# Editing a nanobody against a plant P-loop hydrolase

The target is a P-loop containing nucleoside triphosphate hydrolase from Asteroideae, possibly a single domain of it: MIGIWGMGGGGKTTLARAVYVHISTYFDCKSFIENVSEASKKFGLKELQEQVLSDVLYDENIYVKSVSDGKNLMKKILPSRKVLVVLDDVDDIEQLEALAGGPNWFTPGSKIIITTRDTHVLVAHHVKFIYNIN

The starting binder is a 122-residue nanobody: QVQLQESGGGLVQAGGSLRLSCAASGTITSINVMGWYRQAPGKERELVAGIKNDRWIVYADSVKGRFTISRDNAKNTVYLQMNSLKPEDTAVYYCAVDLVTSIPISDNASYWGQGTQVTVSS

The predicted pose of the binder on its target:
Amino acid sequence: MIGIWGMGGGGKTTLARAVYVHISTYFDCKSFIENVSEASKKFGLKELQEQVLSDVLYDENIYVKSVSDGKNLMKKILPSRKVLVVLDDVDDIEQLEALAGGPNWFTPGSKIIITTRDTHVLVAHHVKFIYNIN
Amino acid sequence: QVQLQESGGGLVQAGGSLRLSCAASGTITSINVMGWYRQAPGKERELVAGIKNDRWIVYADSVKGRFTISRDNAKNTVYLQMNSLKPEDTAVYYCAVDLVTSIPISDNASYWGQGTQVTVSS
């Protein structure tokens, strides 16, 4: 997992979008969830799990019963694919636990990029590679 | 390159209705999200409505219940039905499409239209 953090906002998202577009062709599947902090409040974490799974499976009919169910589904499905996942503007560890809970969710060729204004979220989630862009 | 063409703007009396459309043309592979934004003089551009599909629709609080967004994927066209218009809705309305994000909550877009004026008189 790669963490990108910085104060002021805007620049992190622009960088994450550029990287995503540039490298996405090296992956089997890709998902970009912009503004996770707001999206989780408006739609809910299980709905964001549905969207990531839908992107990976190329199937818009994915239904998740609960956040716990979504975590179990993601643990089963994500390791079978080389995925690029971007979680943009994360502000709560619960969001990372729901959407990218650990390295065992992914095959070694997969890449997970997290952007945040709060580096404590990255540290609490044990993100190994943390870059400040300020 | 993607080009966006808005239409349907104009002058309308308060309480009236307008329907905006925006067609995407050019080199188009797949459009994840389409949306409408507006900017009044002296104000920042704001999201009015965004759509990915019938499960993923968002509206600004100020337009909820009055505006309806829809899209036609066969035509790569997004629509905004604007009912019960108020003078406060007066703005330039911009169509936008995004090829990156999987959800319709963003101030970013891959391509922007040139805008269409909507003026609501009292």

The target site spans a strand (Ser31 to Glu34), helical residues including Arg17, Tyr20, Phe43 and Gln51, and loop residues such as Glu60. It mixes hydrophobic patches with charged, mostly acidic, side chains. Numbering is sequential along each chain, with no antibody scheme, and residues belong to the binder unless marked as the target's.

All structures and effects here are computed, with none measured by experiment. Each mutant is built on the running best, initially the starting binder, and its edits carry forward only if it improves on that design.

## Ser102Trp and Asn108Tyr

Do Ser102Trp and Asn108Tyr give a stronger binder, a weaker binder, or no change?

Prediction: A much weaker binder. In CDR3, Ser102 pairs its backbone with target Phe32 and hydrogen-bonds to target Asp55, while Asn108 bonds to target Glu34. The mutant has no reliable pose. Aromatic rings may be too bulky here, but neither edit is tested alone.

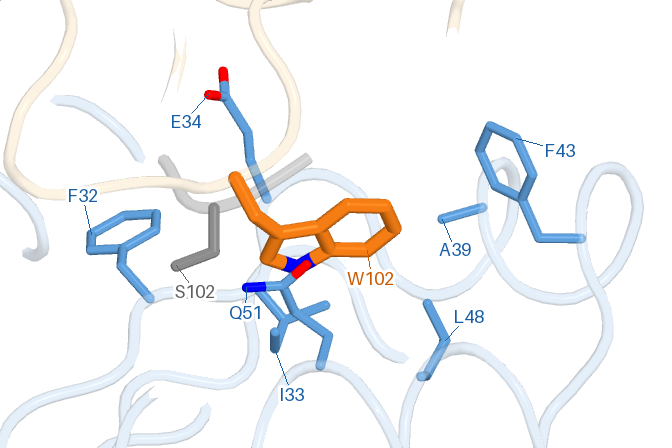
Ser102Trp near target Phe32, Ile33 and Gln51, with the old side chain gray, the new one orange and target residues blue. These views use one predicted model apiece and draw its polar contacts as dashes; the text counts only contacts that most of the models share.

## Asn53Val and Val58Asp

If Asn53Val and Val58Asp are made, is the binder stronger or weaker?

Prediction: Weaker. In CDR2, Asn53 only grazes target Glu60, and Val58 rests against target Lys42. Aspartate might seem a natural partner for that lysine, but the mutant's placement is too uncertain to show any pairing.

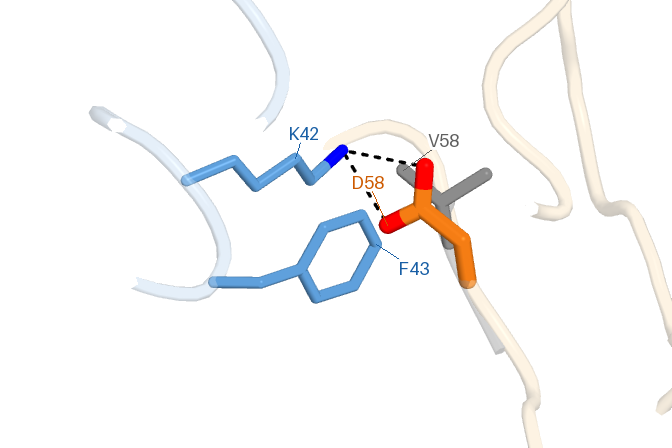
Val58Asp beside target Lys42 and Phe43.

## Thr101Met and Ser106Asp

Would ordering Thr101Met with Ser106Asp give you a better binder?

Prediction: No, a far worse one. Thr101 hydrogen-bonds to the backbone of target Glu34, and Ser106 bonds to the same residue. No dependable pose emerges. Methionine lacks a hydroxyl and aspartate brings negative charge toward the glutamate, so either could be responsible.

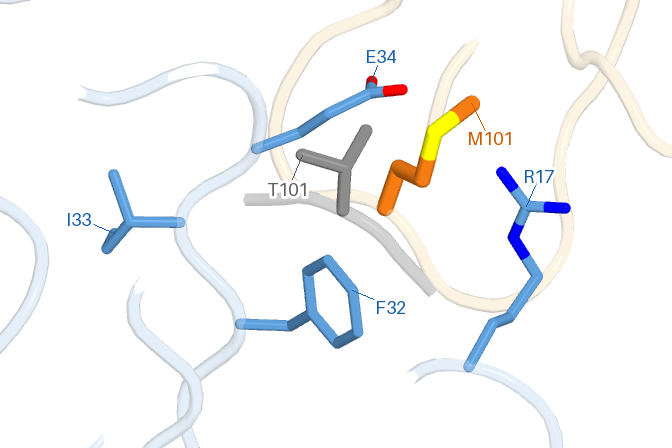
Thr101Met near target Arg17, Phe32 and Glu34.

## Ser106Asp and Asn108Arg

You are considering Ser106Asp with Asn108Arg. Does it bind better or worse than the running best?

Prediction: Worse; binding drops sharply. Both original residues hydrogen-bond to target Glu34, and Asn108 also lies against target Arg17. The new contacts are unresolved, but each edit could meet a like charge: aspartate the glutamate, and arginine the arginine.

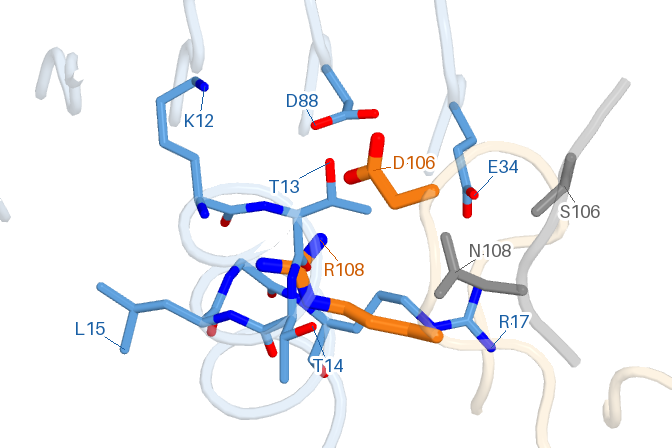
Ser106Asp and Asn108Arg laid onto the earlier design's pose, near target Arg17 and Glu34.

## Ile103Leu and Asn108Asp

Which bin fits Ile103Leu with Asn108Asp: stronger, weaker, or no change?

Prediction: Much weaker. Ile103 nestles against target Ile33 and Leu48, and Asn108 bonds to target Glu34. Although both edits preserve size, the mutant cannot be placed with confidence. Leucine's shifted branch may fit poorly, or aspartate may repel the glutamate.

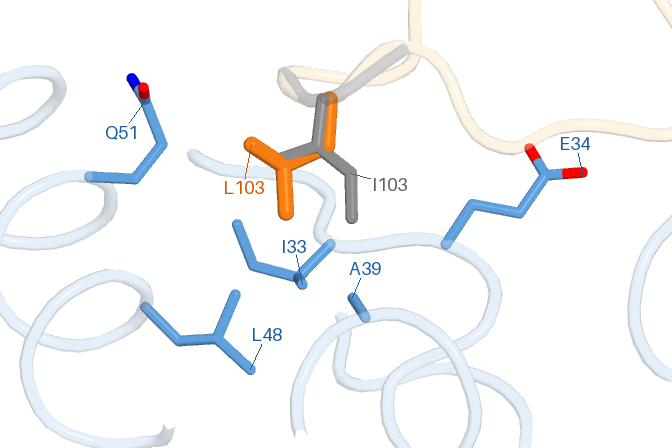
Ile103Leu among target Ile33, Leu48 and Gln51.

## Trp56Glu and Thr101Val

With Trp56Glu and Thr101Val, would you call the binder stronger or weaker?

Prediction: Far weaker. Trp56 in CDR2 covers target Phe43, Glu47, Leu48 and Gln51, hydrogen-bonding to the last. The mutant finds no convincing pose. Glutamate plausibly loses that packing and adds charge near an acid, while valine lacks the hydroxyl that Thr101 can offer the target Glu34 backbone.

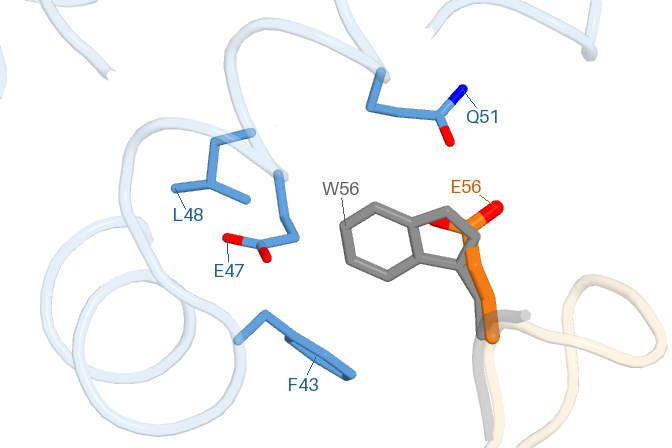
Trp56Glu laid onto the earlier design's pose, beside target Phe43, Glu47, Leu48 and Gln51.

## Ile31Arg and Val100Ile

Would ordering Ile31Arg with Val100Ile improve on the binder you have?

Prediction: Yes, a better binder. Ile31 in CDR1 has no lasting contact, whereas arginine forms salt bridges with target Asp55 and Glu60, bonds to the target Ser54 backbone and leans on target Tyr58. Ile100 keeps valine's contacts with target Arg17, Tyr20 and Phe32 and also reaches target Val21. Meanwhile, Lys52 switches from target Asp55 to Glu60, and Ile103 leaves target Leu48. Charge pairing and fuller packing may each help, and both edits carry forward.

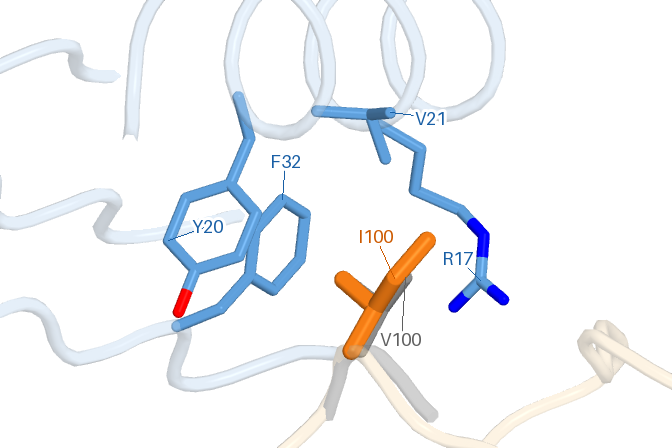
Val100Ile against target Arg17, Tyr20, Val21 and Phe32.

## Ile105Thr and Ser106Gly

Does a mutant with Ile105Thr and Ser106Gly bind better or worse than the running best?

Prediction: Better; binding improves. Ile105 lies against target Glu38, Ala39 and Lys42. Threonine sits on target Ala39 and Phe43, keeps a backbone bond to target Asn35 and adds a hydrogen bond to the target Glu34 backbone. Gly106 gives up serine's bond to that glutamate, but the backbones of Asp107 and Asn108 now engage it, perhaps because glycine lets the loop settle differently. Both edits are kept.

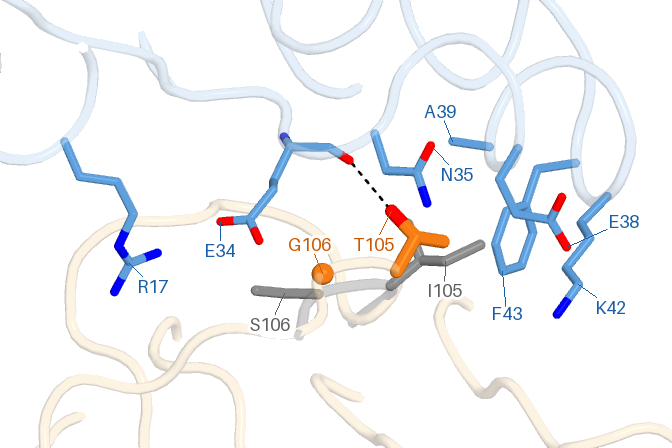
Ile105Thr and Ser106Gly near target Glu34, Asn35, Ala39 and Phe43.

## Arg31Glu and Ile103Met

How would you sort Arg31Glu with Ile103Met: stronger, weaker, or unchanged?

Prediction: Weaker. Glutamate forfeits Arg31's salt bridges and puts like charge beside target Glu60. Methionine extends the contacts of position 103 to target Phe43 and Leu48, although Trp56 loses that leucine. The charge reversal probably outweighs any packing gain.

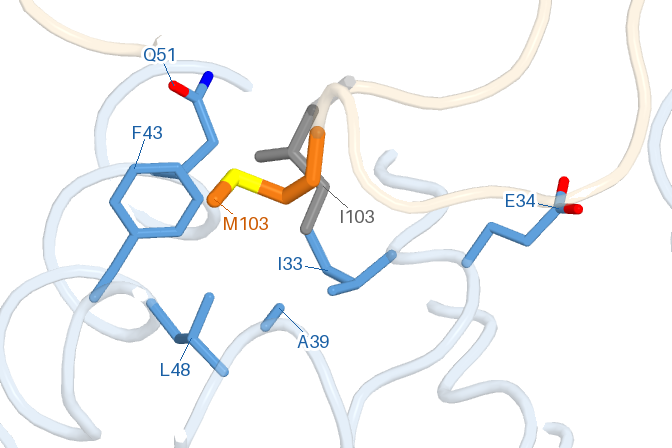
Ile103Met among target Ile33, Phe43, Leu48 and Gln51.

## Ile100Phe and Thr101Pro

If Ile100Phe and Thr101Pro are made, is the result stronger or weaker?

Prediction: Much weaker. Ile100 fills the patch around target Tyr20 and Phe32, and Thr101 bonds to the target strand. With no trustworthy pose, the cause is uncertain: phenylalanine may crowd the patch, while proline removes both the hydroxyl and the backbone NH.

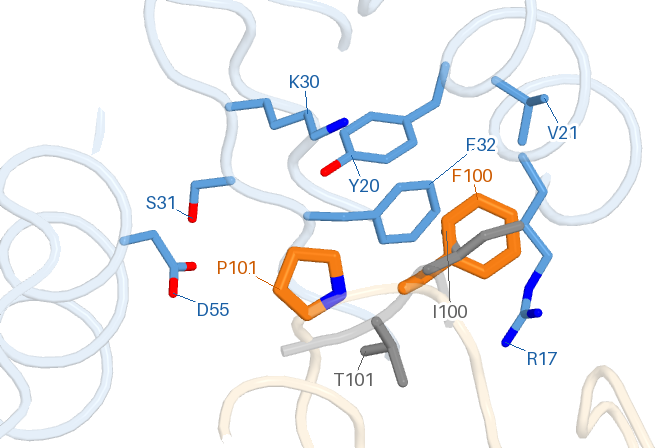
Ile100Phe and Thr101Pro near target Arg17, Tyr20, Val21 and Phe32.

## Trp56Tyr and Ile100Tyr

Would an order for Trp56Tyr with Ile100Tyr bring a better binder?

Prediction: No, a far worse one. Tyr56 retains target Phe43 and Glu47 and bonds to target Glu50, but loses tryptophan's hold on target Leu48 and Gln51. Tyr100 loses target Phe32, and Ser102 drops a hydrogen bond to that residue's backbone. Shape seems to matter more than simply having a ring.

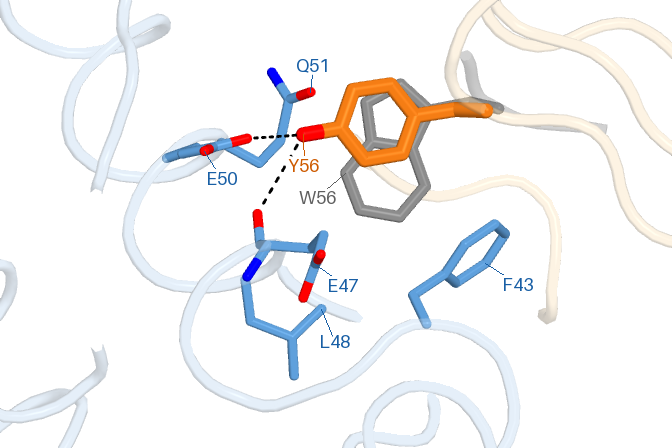
Trp56Tyr beside target Phe43, Glu47, Glu50 and Gln51.

## Trp56Arg and Ser110Asp

You are weighing Trp56Arg with Ser110Asp. Is binding better or worse than in the running best?

Prediction: Worse; binding drops. Arg56 forms salt bridges with target Glu47 and Glu50, and Asp110 pairs with target Arg17, which serine only brushes. However, tryptophan's packing disappears, as do backbone bonds from Thr105 and Asp107. The new charge pairs apparently cannot compensate.

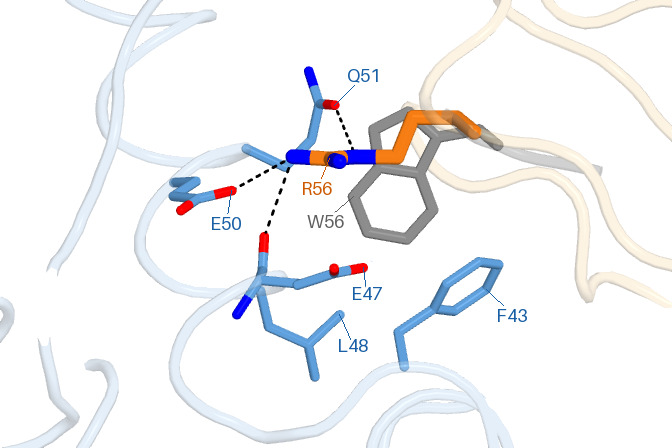
Trp56Arg near target Phe43, Glu47, Glu50 and Gln51.

## Gly106Tyr and Ala109Met

Does Gly106Tyr with Ala109Met belong under stronger, weaker, or no change?

Prediction: Much weaker. Tyr106 gains a hydrogen bond to target Lys42, while Met109, like alanine, hardly meets target Arg17. Elsewhere, Thr101 loses its bond to target Glu34 and Ile103 leaves target Ile33, suggesting that added bulk disturbs CDR3 along the strand.

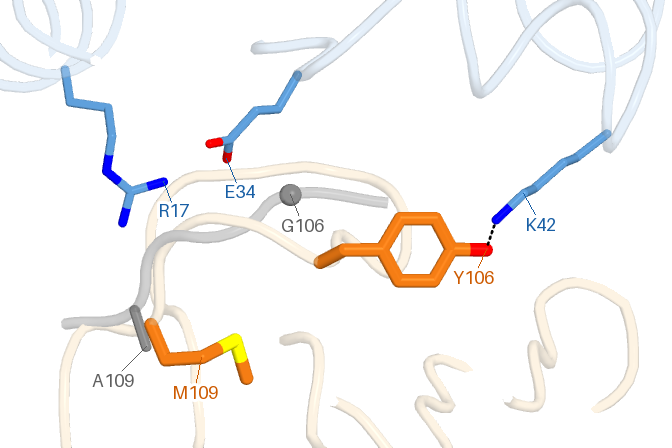
Gly106Tyr and Ala109Met with target Arg17, Glu34 and Lys42.

## Asn53Pro and Ala109Lys

Would you call the binder stronger or weaker after Asn53Pro and Ala109Lys?

Prediction: Far weaker. Asn53 and Ala109 merely skim target Glu60 and Arg17 respectively, and the mutant's pose is unsettled, so contacts do not explain this result. Proline might distort CDR2, or lysine might repel the arginine.

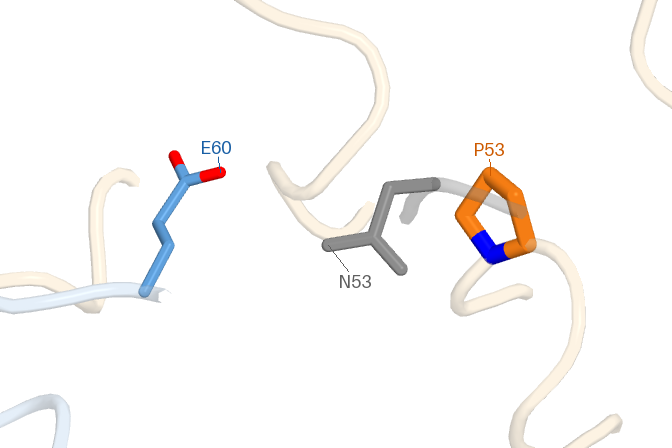
Asn53Pro near target Glu60.

## Pro104Ser and Thr105Ile

Would ordering Pro104Ser with Thr105Ile give you a better binder?

Prediction: No, a much worse one. Position 104 makes little contact before or after. Ile105 keeps none of threonine's contacts, and the backbones of Asp107 and Asn108 release target Glu34. Since isoleucine does pack here in the starting binder, its fit probably depends on the surrounding loop.

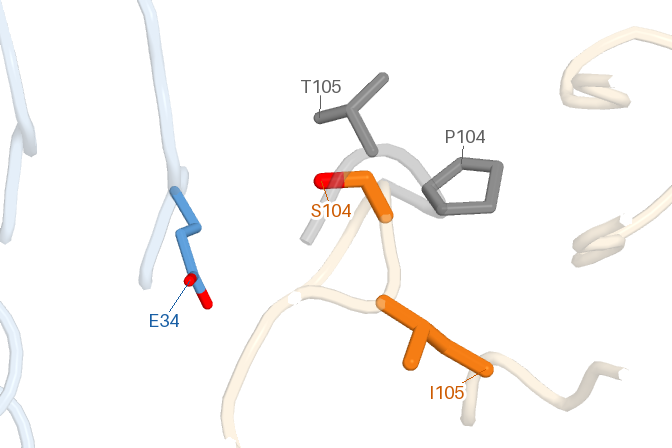
Pro104Ser and Thr105Ile near target Glu34, with the old binder laid onto the new pose.

## Ile100Thr and Asp107Ser

Before ordering Ile100Thr with Asp107Ser, should you expect better or worse binding than the running best?

Prediction: Worse. The smaller, more polar Thr100 no longer reaches target Val21. Ser107 preserves the backbone bond to target Glu34, but Asn108 loses its own. Reduced hydrophobic packing is a plausible contributor.

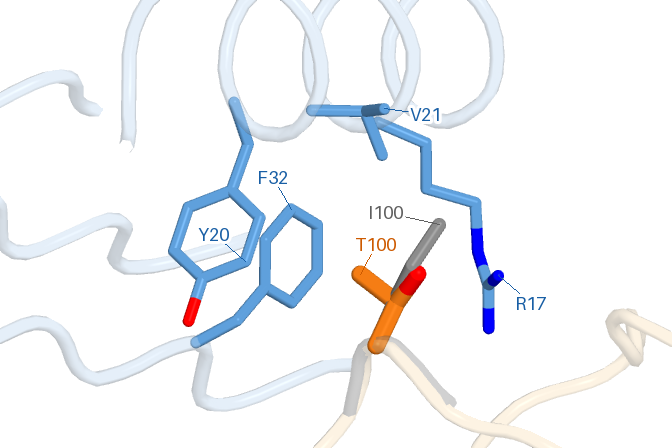
Ile100Thr with target Arg17, Tyr20, Val21 and Phe32.

## Lys52His and Thr105Leu

Which describes Lys52His with Thr105Leu: stronger binder, weaker binder, or no change?

Prediction: A much weaker binder. Histidine loses the salt bridge from Lys52 to target Glu60. Leucine still packs against target Ala39 and Phe43, but neither it nor Thr101 now bonds to the target Glu34 backbone. Either loss of polar contact could matter.

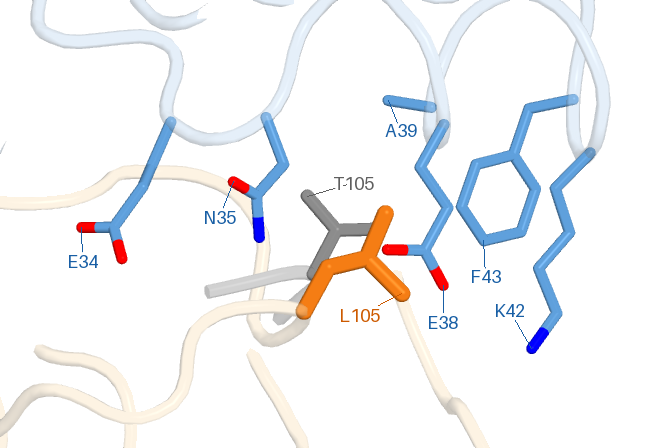
Thr105Leu near target Glu34, Glu38, Ala39 and Phe43.

## Thr101Ser and Asp107Tyr

If Thr101Ser and Asp107Tyr are made, is the binder stronger or weaker?

Prediction: Stronger. Ser101 keeps a hydroxyl and the bond to the target Glu34 backbone, and Tyr107 engages that glutamate through its own backbone, as aspartate does. Ser102 and Asn108 each shed a hydrogen bond, so contacts do not explain the gain. Removing negative charge near the glutamate may help. Both edits are kept.

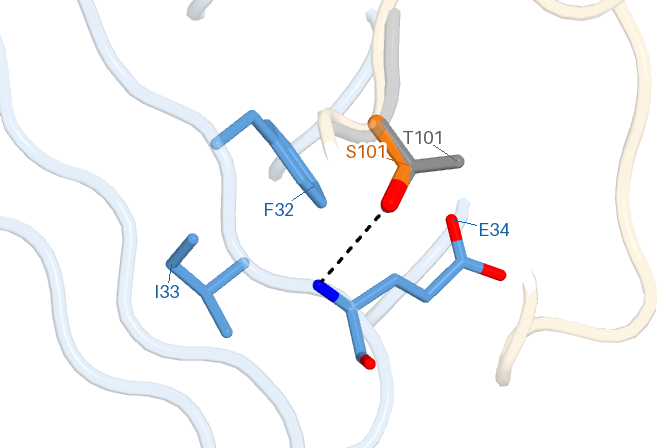
Thr101Ser beside target Phe32, Ile33 and Glu34.

## The resulting design

The overall best carries Ile31Arg, Val100Ile, Thr101Ser, Ile105Thr, Ser106Gly and Asp107Tyr. It is predicted to bind far better than the start, with a confidently modelled interface.

Its sequence is: QVQLQESGGGLVQAGGSLRLSCAASGTITSRNVMGWYRQAPGKERELVAGIKNDRWIVYADSVKGRFTISRDNAKNTVYLQMNSLKPEDTAVYYCAVDLISSIPTGYNASYWGQGTQVTVSS

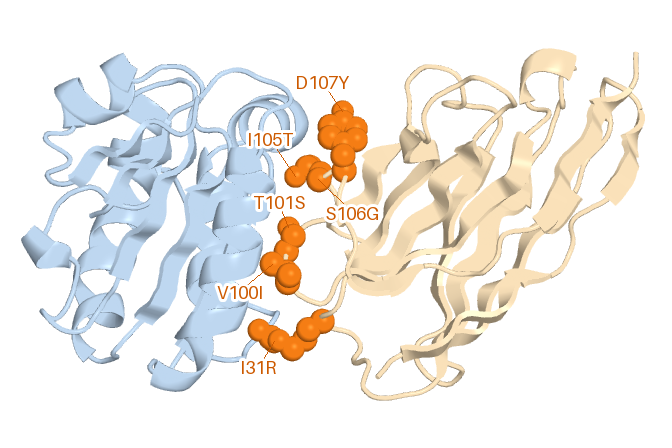
The final complex, with the target pale blue, the binder pale orange and side chains that differ from the start as orange spheres.

## What this target wants

The predictions favor a CDR3 that follows the target strand from Phe32 to Glu34, with small hydroxyl-bearing residues at binder positions 101, 102 and 105 and glycine at 106. Isoleucines at 100 and 103 supply hydrophobic packing, as does Trp56 on the target helix around Leu48 and Gln51. Positive side chains suit the acidic edge: Arg31 and Lys52 face target Glu60, and Arg55 faces target Glu50.

Because the edits come in pairs, preferences at single positions remain inferences. The predictions disfavor acids at binder positions 31, 106 and 108, aromatic rings at 100, 102 and 106, new prolines at 53 and 101, and replacing Trp56, even in exchange for salt bridges.